Client: The target is the copper amine oxidase-like N-terminal domain-containing protein from Paenibacillus montanisoli.

Target sequence: MFHGFIPFKVIRCVTKEKKMTKIRVTFLSICTLFLLCSTVNAERRIMLNVQNRVVEDAQLQPMMIDGTMFIPVRTFALLPDTQIIWNESSKTVTITHIKTNNQLTVVPRKGANTVNNYAQIINGRVYVLLRDTATKLHVGVDWNQRTGTVYVYRAEYMRKS

Starting minibinder: MKEIRERIQRMLNYTNSLMFEIREVQKKGSSEETRRIAAALEEMREALTAMLRRVEAAEAAAQ

Folding the sequences together gives this model.
């Protein structure tokens, strides 16, 4: 009587046949070209730039964990007037901007639990959430997706000319 | 070459200062214009960084 008498399949098949033929030929050609271009892409690495200086030290590089960028806490020591104090007995790290006494204390946790981990110990190093930590320290952080470069900087130390 | 390197460094510093300011503005309300300004500053920073590396390479080769 109704429902399925006008077969959705019949209309779909006729339309699909015309569009599928044209789209298939064009799509296959474009995909082949993209596949060839993709084979020349090298493995992307995160480039670290701190206060306008490229940082090549492997022990200071950021990493992506579950789509979120973490950075070794020691990397912040490259910023002007920034101290990192490590308390081995309490397993805490304090990051201090000595000119303002703005500071942040974190308690890193061991293990692979990346959900809600603000600070983690990975291979004997303390890593922190980059953007959240930088916000609390008034440090500038920018990520350039196209070049894979992260910029970390204290803007107040950069002269205007 | 030293003067050119120093001028590029100053431009990079200014670019980073502007990036920080535009991000502070974006915290109060993002707009298409602030996104376009930030994108232009990102491209400027990438270009200045590349220029700086080239000048530094030229200075090293002259040693």
């Amino acid at each position: 009587m109704f429902h399925g008498f006008i077969p959705f399949k019949v209309i779909r098949c006729v339309t699909k046949e015309k569009k599928m033929t044209k789209i298939r030929v064009t799509f296959l050609s474009i995909c082949t070209l993209f596949l060839l271009c993709s084979t020349v892409n090298a493995e992307r690495r995160i480039m670290l730039n701190v206060q306008n200086r490229v940082v090549e030290d492997a022990q200071l590089q950021p990493m992506m964990i579950d789509g979120t960028m973490f950075i070794p806490v020691r990397t912040f020591a490259l910023l002007p007037d920034t101290q990192i104090i490590w308390n081995e007995s309490s397993k805490t790290v304090t990051i201090t901007h000595i000119k303002t006494n703005n500071q942040l204390t974190v308690v890193p946790r061991k293990g692979a639990n990346t959900v809600n981990n603000y600070a983690q110990i990975i291979n004997g190093r303390v890593y922190v959430l980059l953007r959240d930590t930088a916000t609390k320290l008034h440090v500038g952080v920018d990520w350039n997706q196209r070049t894979g470069t992260v910029y970390v900087y204290r803007a107040e130390y950069m002269r205007k000319s | 070459m030293k003067e050119i390197r120093e001028r590029i460094q100053r431009m990079l510093n200014y670019t980073n200062s502007l990036m920080f300011e535009i991000r502070e503005v974006q915290k109060k309300g993002s707009s298409e214009e602030t996104r376009r300004i930030a994108a232009a500053l990102e491209e400027m920073r990438e270009a200045l960084t590349a220029m700086l590396r080239r000048v530094e390479a030229a200075e090293a080769a002259a040693q």

Consultant: The structures and binding outcomes discussed here are all computed predictions, not measurements.

Client: What happens when binder Glu43 and Glu46, on helix 2, both change to Arg?

Consultant: Predicted affinity decreases sharply against the starting design, our baseline. Glu43 forms a salt bridge with target Arg146, while Glu46 hydrogen-bonds to target Asn144, Thr147 and Tyr151. The mutant cannot be placed reliably, so its contacts are unknown, but two new positive charges near Arg146 plausibly turn attraction into repulsion.

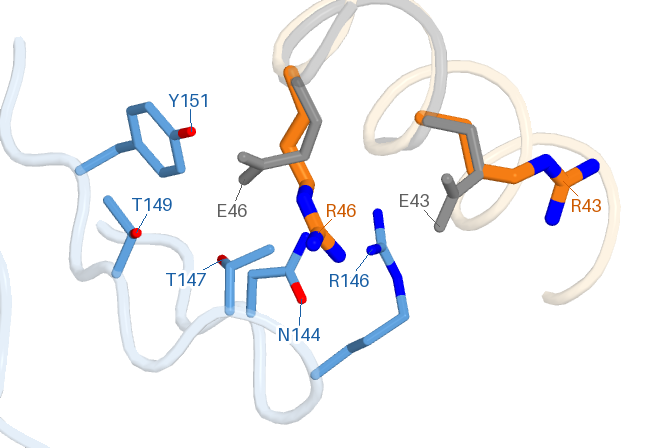
Glu43 to Arg and Glu46 to Arg are overlaid on the baseline pose, with old side chains gray, new ones orange, and target residues including Asn144, Arg146 and Tyr151 blue. These views use one predicted model apiece and draw its polar contacts as dashes; the text counts only contacts that most of the models share.

Client: How about Asn13 to Asp on helix 1, with Arg45 to Lys on helix 2?

Consultant: That is a large predicted loss. Asn13 hydrogen-bonds to target Asn52 and rests against Met158; Arg45 makes a salt bridge with target Asp142 and lies against Tyr151. No dependable binding mode emerges. Asp cannot donate a hydrogen bond as Asn does, and Lys lacks arginine's flat guanidinium group, so either change could be responsible.

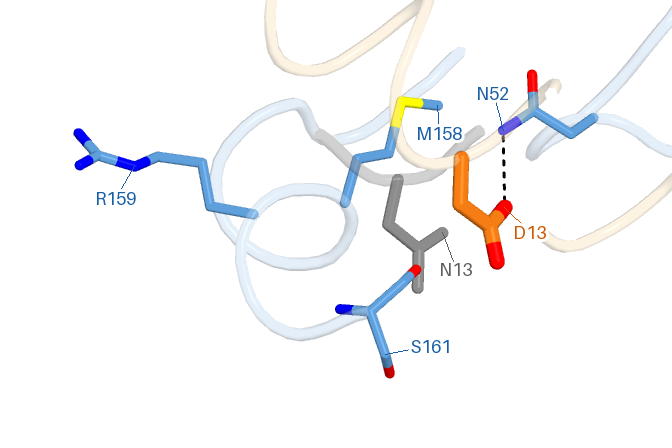
Asn13 to Asp is shown with target Asn52, Met158, Arg159 and Ser161.

Client: And Asn13 to Val with Thr49 to Leu?

Consultant: This mutant is expected to be a much weaker binder, and its placement is uncertain. Valine's side chain cannot reproduce the hydrogen bond to target Asn52. Thr49, on helix 2, only grazes target Tyr151, and a larger Leu might crowd that spot.

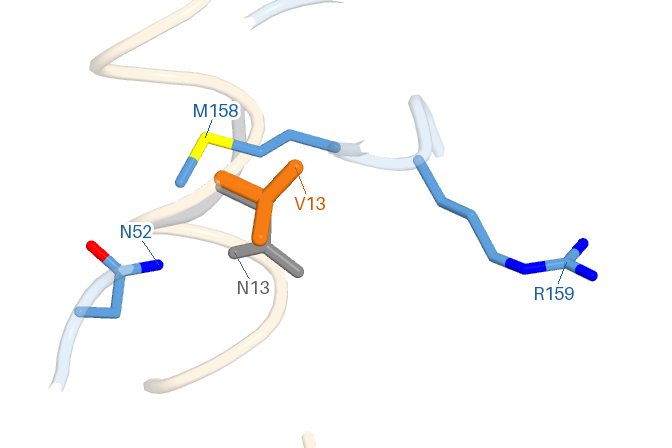
Asn13 to Val is overlaid on the baseline pose beside target Asn52, Met158 and Arg159.

Client: What if Leu12 to Ile accompanies Asn13 to Asp?

Consultant: The pair is predicted to destabilize the complex greatly. Both original helix 1 residues meet target Asn52, Leu12 by packing and Asn13 by hydrogen bonding. With no trustworthy mutant structure, I can only infer that altered branching, added charge or both disturb that fit.

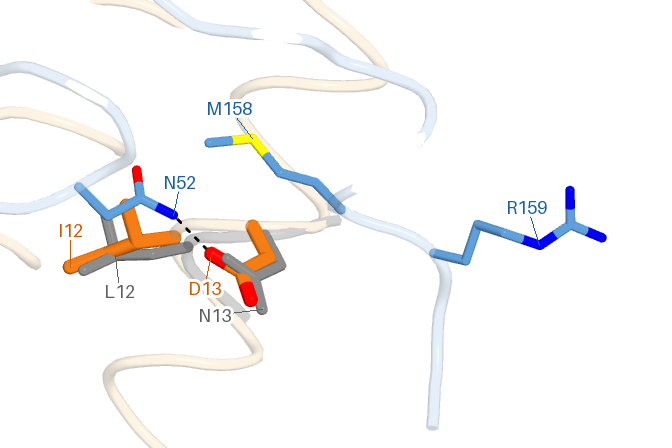
Leu12 to Ile and Asn13 to Asp appear with target Asn52, Met158 and Arg159.

Client: What about Glu21 to Arg and Glu46 to Asp?

Consultant: Predicted affinity decreases steeply, and the new contacts are unresolved. Glu21, on helix 1, has no consistent target partner. Asp46 keeps the negative charge but is one carbon shorter, so it may fall short of target Asn144, Thr147 and Tyr151. An effect from Arg21 cannot be excluded.

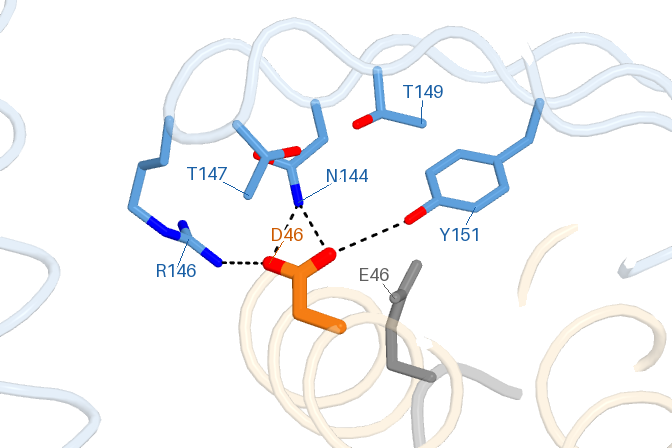
Glu46 to Asp is shown with target Asn144, Arg146, Thr147 and Tyr151.

Client: How does Glu42 to Arg fare with Glu46 to Gln?

Consultant: It gives a large predicted loss, with no reliable pose. Glu42, on helix 2, just brushes target Asn144. Gln46 preserves glutamate's length but loses the charge and replaces an acceptor oxygen with a donor group, which may suit the target's hydrogen-bonding groups less well. Arg42 could contribute too.

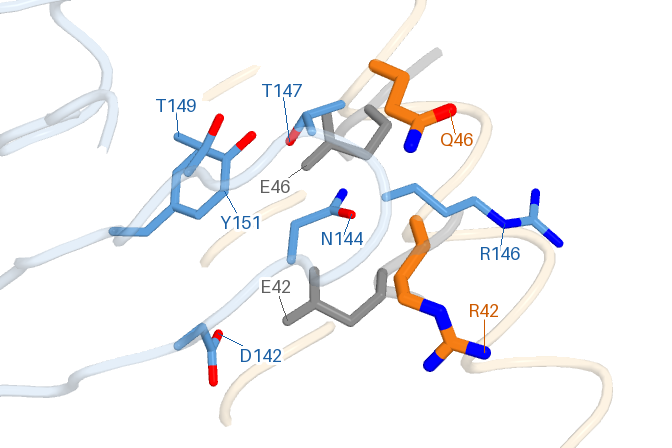
Glu42 to Arg and Glu46 to Gln appear with target Asp142, Asn144, Arg146, Thr147 and Tyr151.

Client: What comes of Phe20 to Tyr together with binder Arg53 to Glu?

Consultant: The mutant is expected to be a weaker binder. Phe20, on helix 1, lies over target Gly140, Tyr153 and Ala155, whereas binder Arg53, on helix 2, makes no lasting contact. The new arrangement is uncertain, though tyrosine's hydroxyl may be awkward to bury against that largely nonpolar patch.

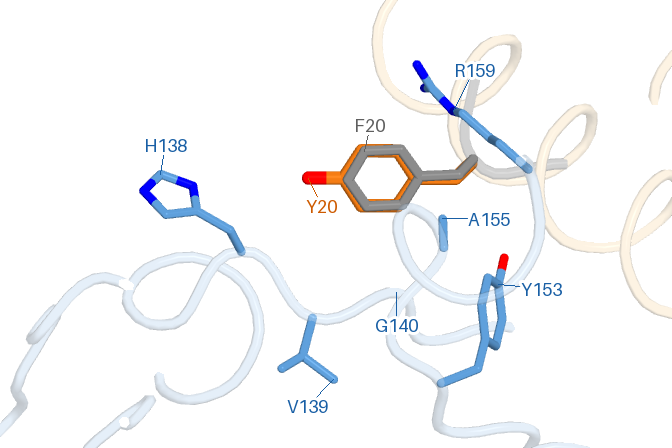
Phe20 to Tyr is shown with target His138, Gly140, Tyr153 and Ala155.

Client: And Tyr14 to Trp with Glu42 to Phe?

Consultant: Predicted affinity decreases. Both original residues are peripheral: Tyr14, on helix 1, skims target Arg159, and Glu42 skims target Asn144. The larger aromatic replacements cannot be located with confidence, and such faint contacts do not explain the loss.

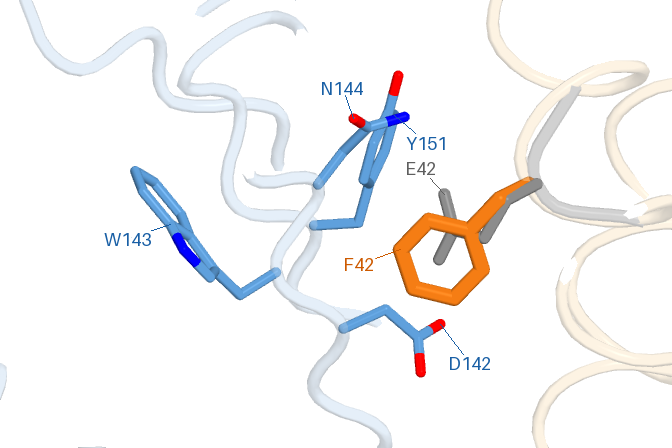
Glu42 to Phe is overlaid on the baseline pose near target Asp142, Trp143, Asn144 and Tyr151.

Client: Suppose Phe20 to Tyr comes with Arg45 to Met?

Consultant: That is predicted to destabilize the complex severely, leaving no convincing pose. Besides the added hydroxyl at position 20, neutral Met cannot replace the salt bridge to target Asp142. This might explain a larger drop than in the other Tyr20 mutant, although neither isolates one mutation.

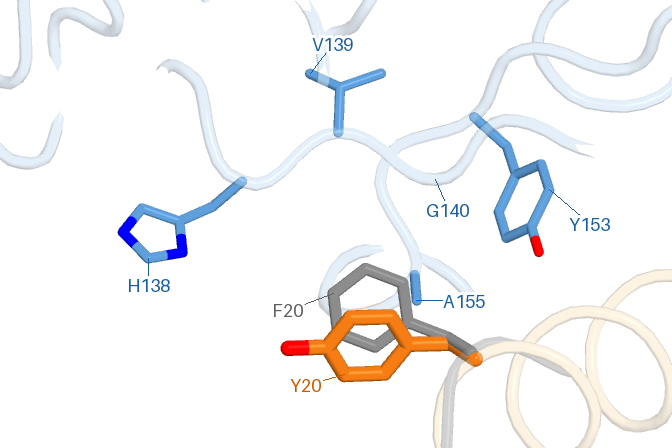
Phe20 to Tyr is overlaid on the baseline pose with target Gly140, Tyr153 and Ala155.

Client: What about Phe20 to Met and Arg45 to Val?

Consultant: The predicted loss is large. Met trades a flat ring for a flexible chain, and Val has neither the charge to pair with target Asp142 nor arginine's reach toward Tyr151. Both helices may lose their footing, though the mutant's contacts are undetermined.

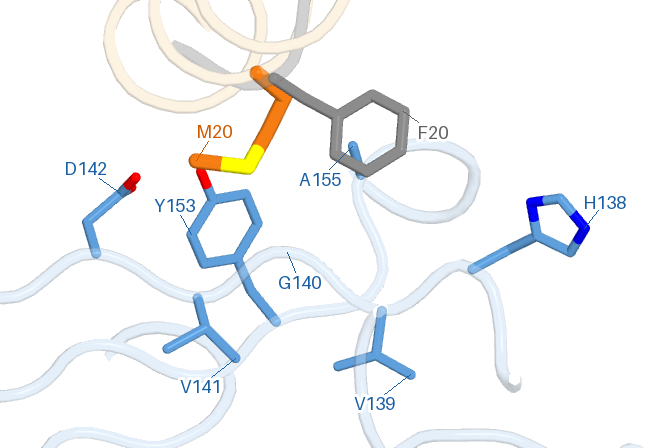
Phe20 to Met is overlaid on the baseline pose with target Gly140, Asp142, Tyr153 and Ala155.

Client: How do Glu43 to Val and Glu46 to Asp compare with the baseline?

Consultant: They are expected to make a far weaker binder, with no settled pose. Val43 cannot form the salt bridge to target Arg146, and the shorter Asp46 may again miss its hydrogen-bond partners. Keeping one acid here appears insufficient.

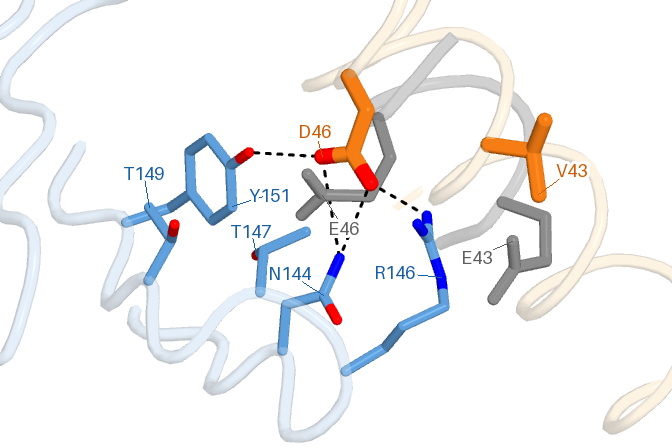
Glu43 to Val and Glu46 to Asp appear with target Asn144, Arg146, Thr147 and Tyr151.

Client: And Arg23 to Phe with Glu46 to Ala?

Consultant: Predicted affinity decreases greatly. Arg23 reaches from helix 1 to form a salt bridge with target Asp142. Phe cannot supply that charge, and Ala cannot make Glu46's side-chain hydrogen bonds. The mutant's geometry is unclear, but losing these polar links is a likely cause.

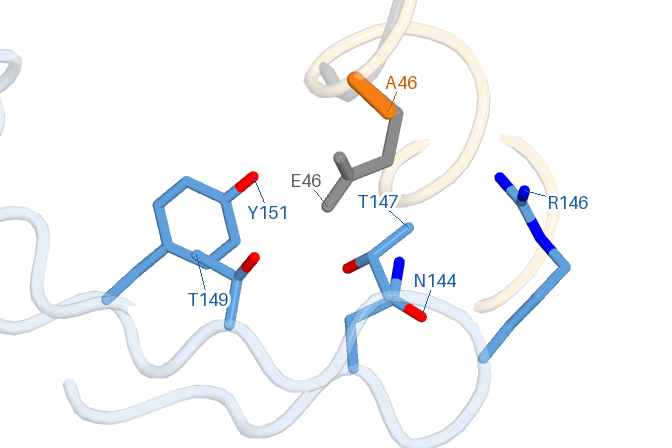
Glu46 to Ala is overlaid on the baseline pose beside target Asn144, Thr147 and Tyr151.

Client: What does Asn13 to Asp do alongside Arg23 to Gln?

Consultant: It brings a large predicted loss, so the starting design remains the baseline. No credible pose is available. Neutral Gln gives up the ionic pairing with target Asp142, and Asp13 may be a poorer partner than Asn for target Asn52.

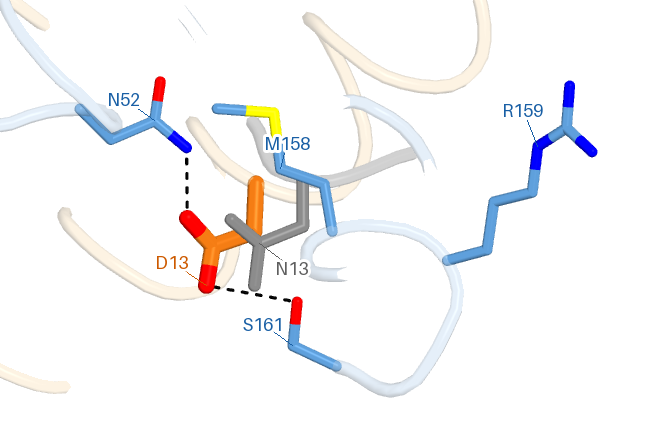
Asn13 to Asp appears beside target Asn52, Met158, Arg159 and Ser161.

Client: What about Gln9 to Asp with binder Arg53 to Gln?

Consultant: This mutant is expected to be a much stronger binder, and it becomes the baseline. Gln9, on helix 1, hardly reaches target Asn52. Asp9 hydrogen-bonds to it, including through a backbone interaction, and forms a salt bridge with target Arg53. Binder position 53 goes from no steady partner to a light touch on target Val54.

The binder also shifts. Asn13 gains a hydrogen bond to target Gln51, Glu42 settles against target Asn144, and Glu46 forms a salt bridge with target Arg146 while losing its hydrogen bonds to Thr147 and Tyr151. Asn16 leaves target Met158. An acid seems well suited to the target's Asn52 and Arg53 loop, but the two mutations' contributions cannot be separated.

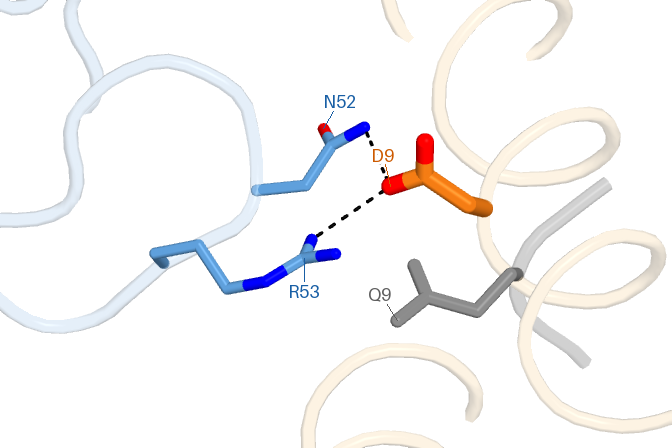
Gln9 to Asp is shown with target Asn52 and Arg53.

Client: From that baseline, what follows from Asp9 to Gln with Ser17 to Tyr?

Consultant: Predicted affinity decreases, so the baseline keeps Asp9 and Ser17. On helix 1, Ser17 only brushes target Ala155 and Met158, whereas Tyr packs against both and Arg159. Binder Tyr14 and Asn16 also gain packing, against target Arg159 and Met158 respectively.

However, Gln9 loses the hydrogen bonds to target Asn52 and the salt bridge to target Arg53. Binder Leu52 and Glu56 stop packing against that arginine, and Asn13 loses its bond to target Gln51. The added packing apparently cannot compensate, which supports a role for Asp9 without proving it.

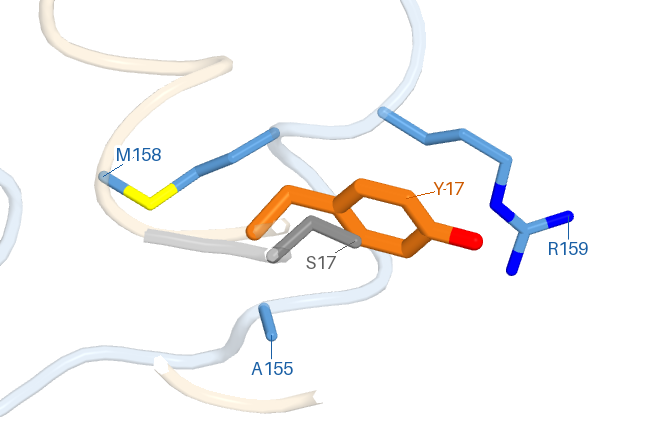
Ser17 to Tyr is shown with target Ala155, Met158 and Arg159.

Client: And Thr49 to Ser with Glu56 to Leu, both on helix 2?

Consultant: They are predicted to stabilize the complex, and both carry forward. Thr49 lightly touches target Asn49 in the baseline; Ser grazes both that residue and target Tyr151. Glu56 has packing and a salt bridge with target Arg53, which Leu scarcely contacts, and binder Leu52 also loses its packing there.

Meanwhile, Glu46 recovers its hydrogen bonds to target Thr147 and Tyr151 and gives up its salt bridge to Arg146. Perhaps the smaller Ser or a looser hold on target Arg53 lets helix 2 reseat. The mutated residues' own contacts do not explain the gain.

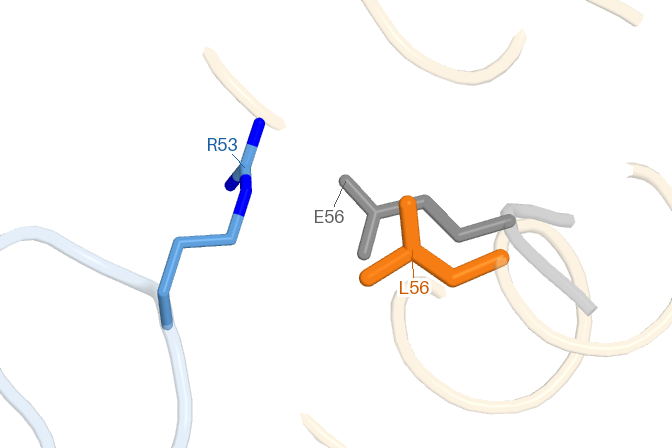
Glu56 to Leu is shown with target Arg53.

Client: Which design comes out best overall?

Consultant: The one combining Gln9 to Asp, Thr49 to Ser, Arg53 to Gln and Glu56 to Leu. It is expected to be a much stronger binder than the starting design, and its interface is modelled with confidence.

Final sequence: MKEIRERIDRMLNYTNSLMFEIREVQKKGSSEETRRIAAALEEMREALSAMLQRVLAAEAAAQ

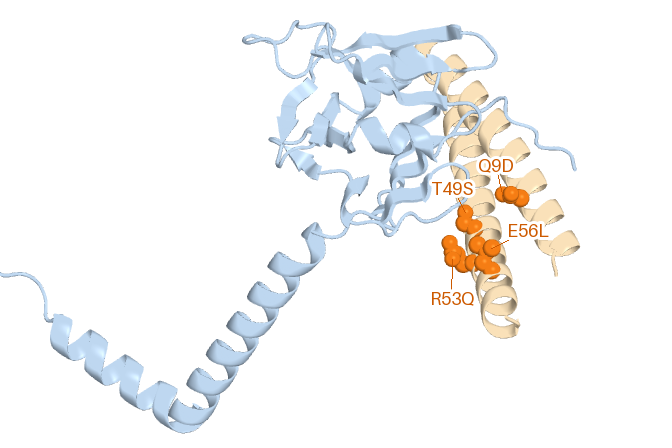
The whole final complex shows the target in pale blue and the binder in pale orange, with side chains that differ from the start as orange spheres.

Client: So what does this target want from a binder?

Consultant: On helix 1, the predictions favor an acid at position 9, where Asp engages target Asn52 and Arg53. Binder Asn13 and Asn16 offer neutral amides to the same Asn52, and Leu12 packs against it. Position 20 appears to suit a nonpolar ring, with Phe covering target His138, Gly140, Tyr153 and Ala155.

They also favor matched charges: binder Arg23 and Arg45 for target Asp142, and Glu43 for target Arg146. At position 46, glutamate supplies a long acidic side chain for target Asn144, Thr147 and Tyr151. Ser49 and Leu56 are favored as a pair, and Gln53 in company with Asp9.

The changes to avoid are shortening, neutralizing or reversing the charge of Glu46, and replacing Asn13, Phe20 or the salt-bridging residues at 9, 23, 43 and 45. Every such mutant shows a predicted loss, though always with a second mutation present. Extra aromatic bulk at 14, 17 or 42 brings no predicted gain in these combinations either. Overall, the predictions favor preserving the Phe20 patch and its neighboring polar network while engaging the target's Asn52 and Arg53 loop.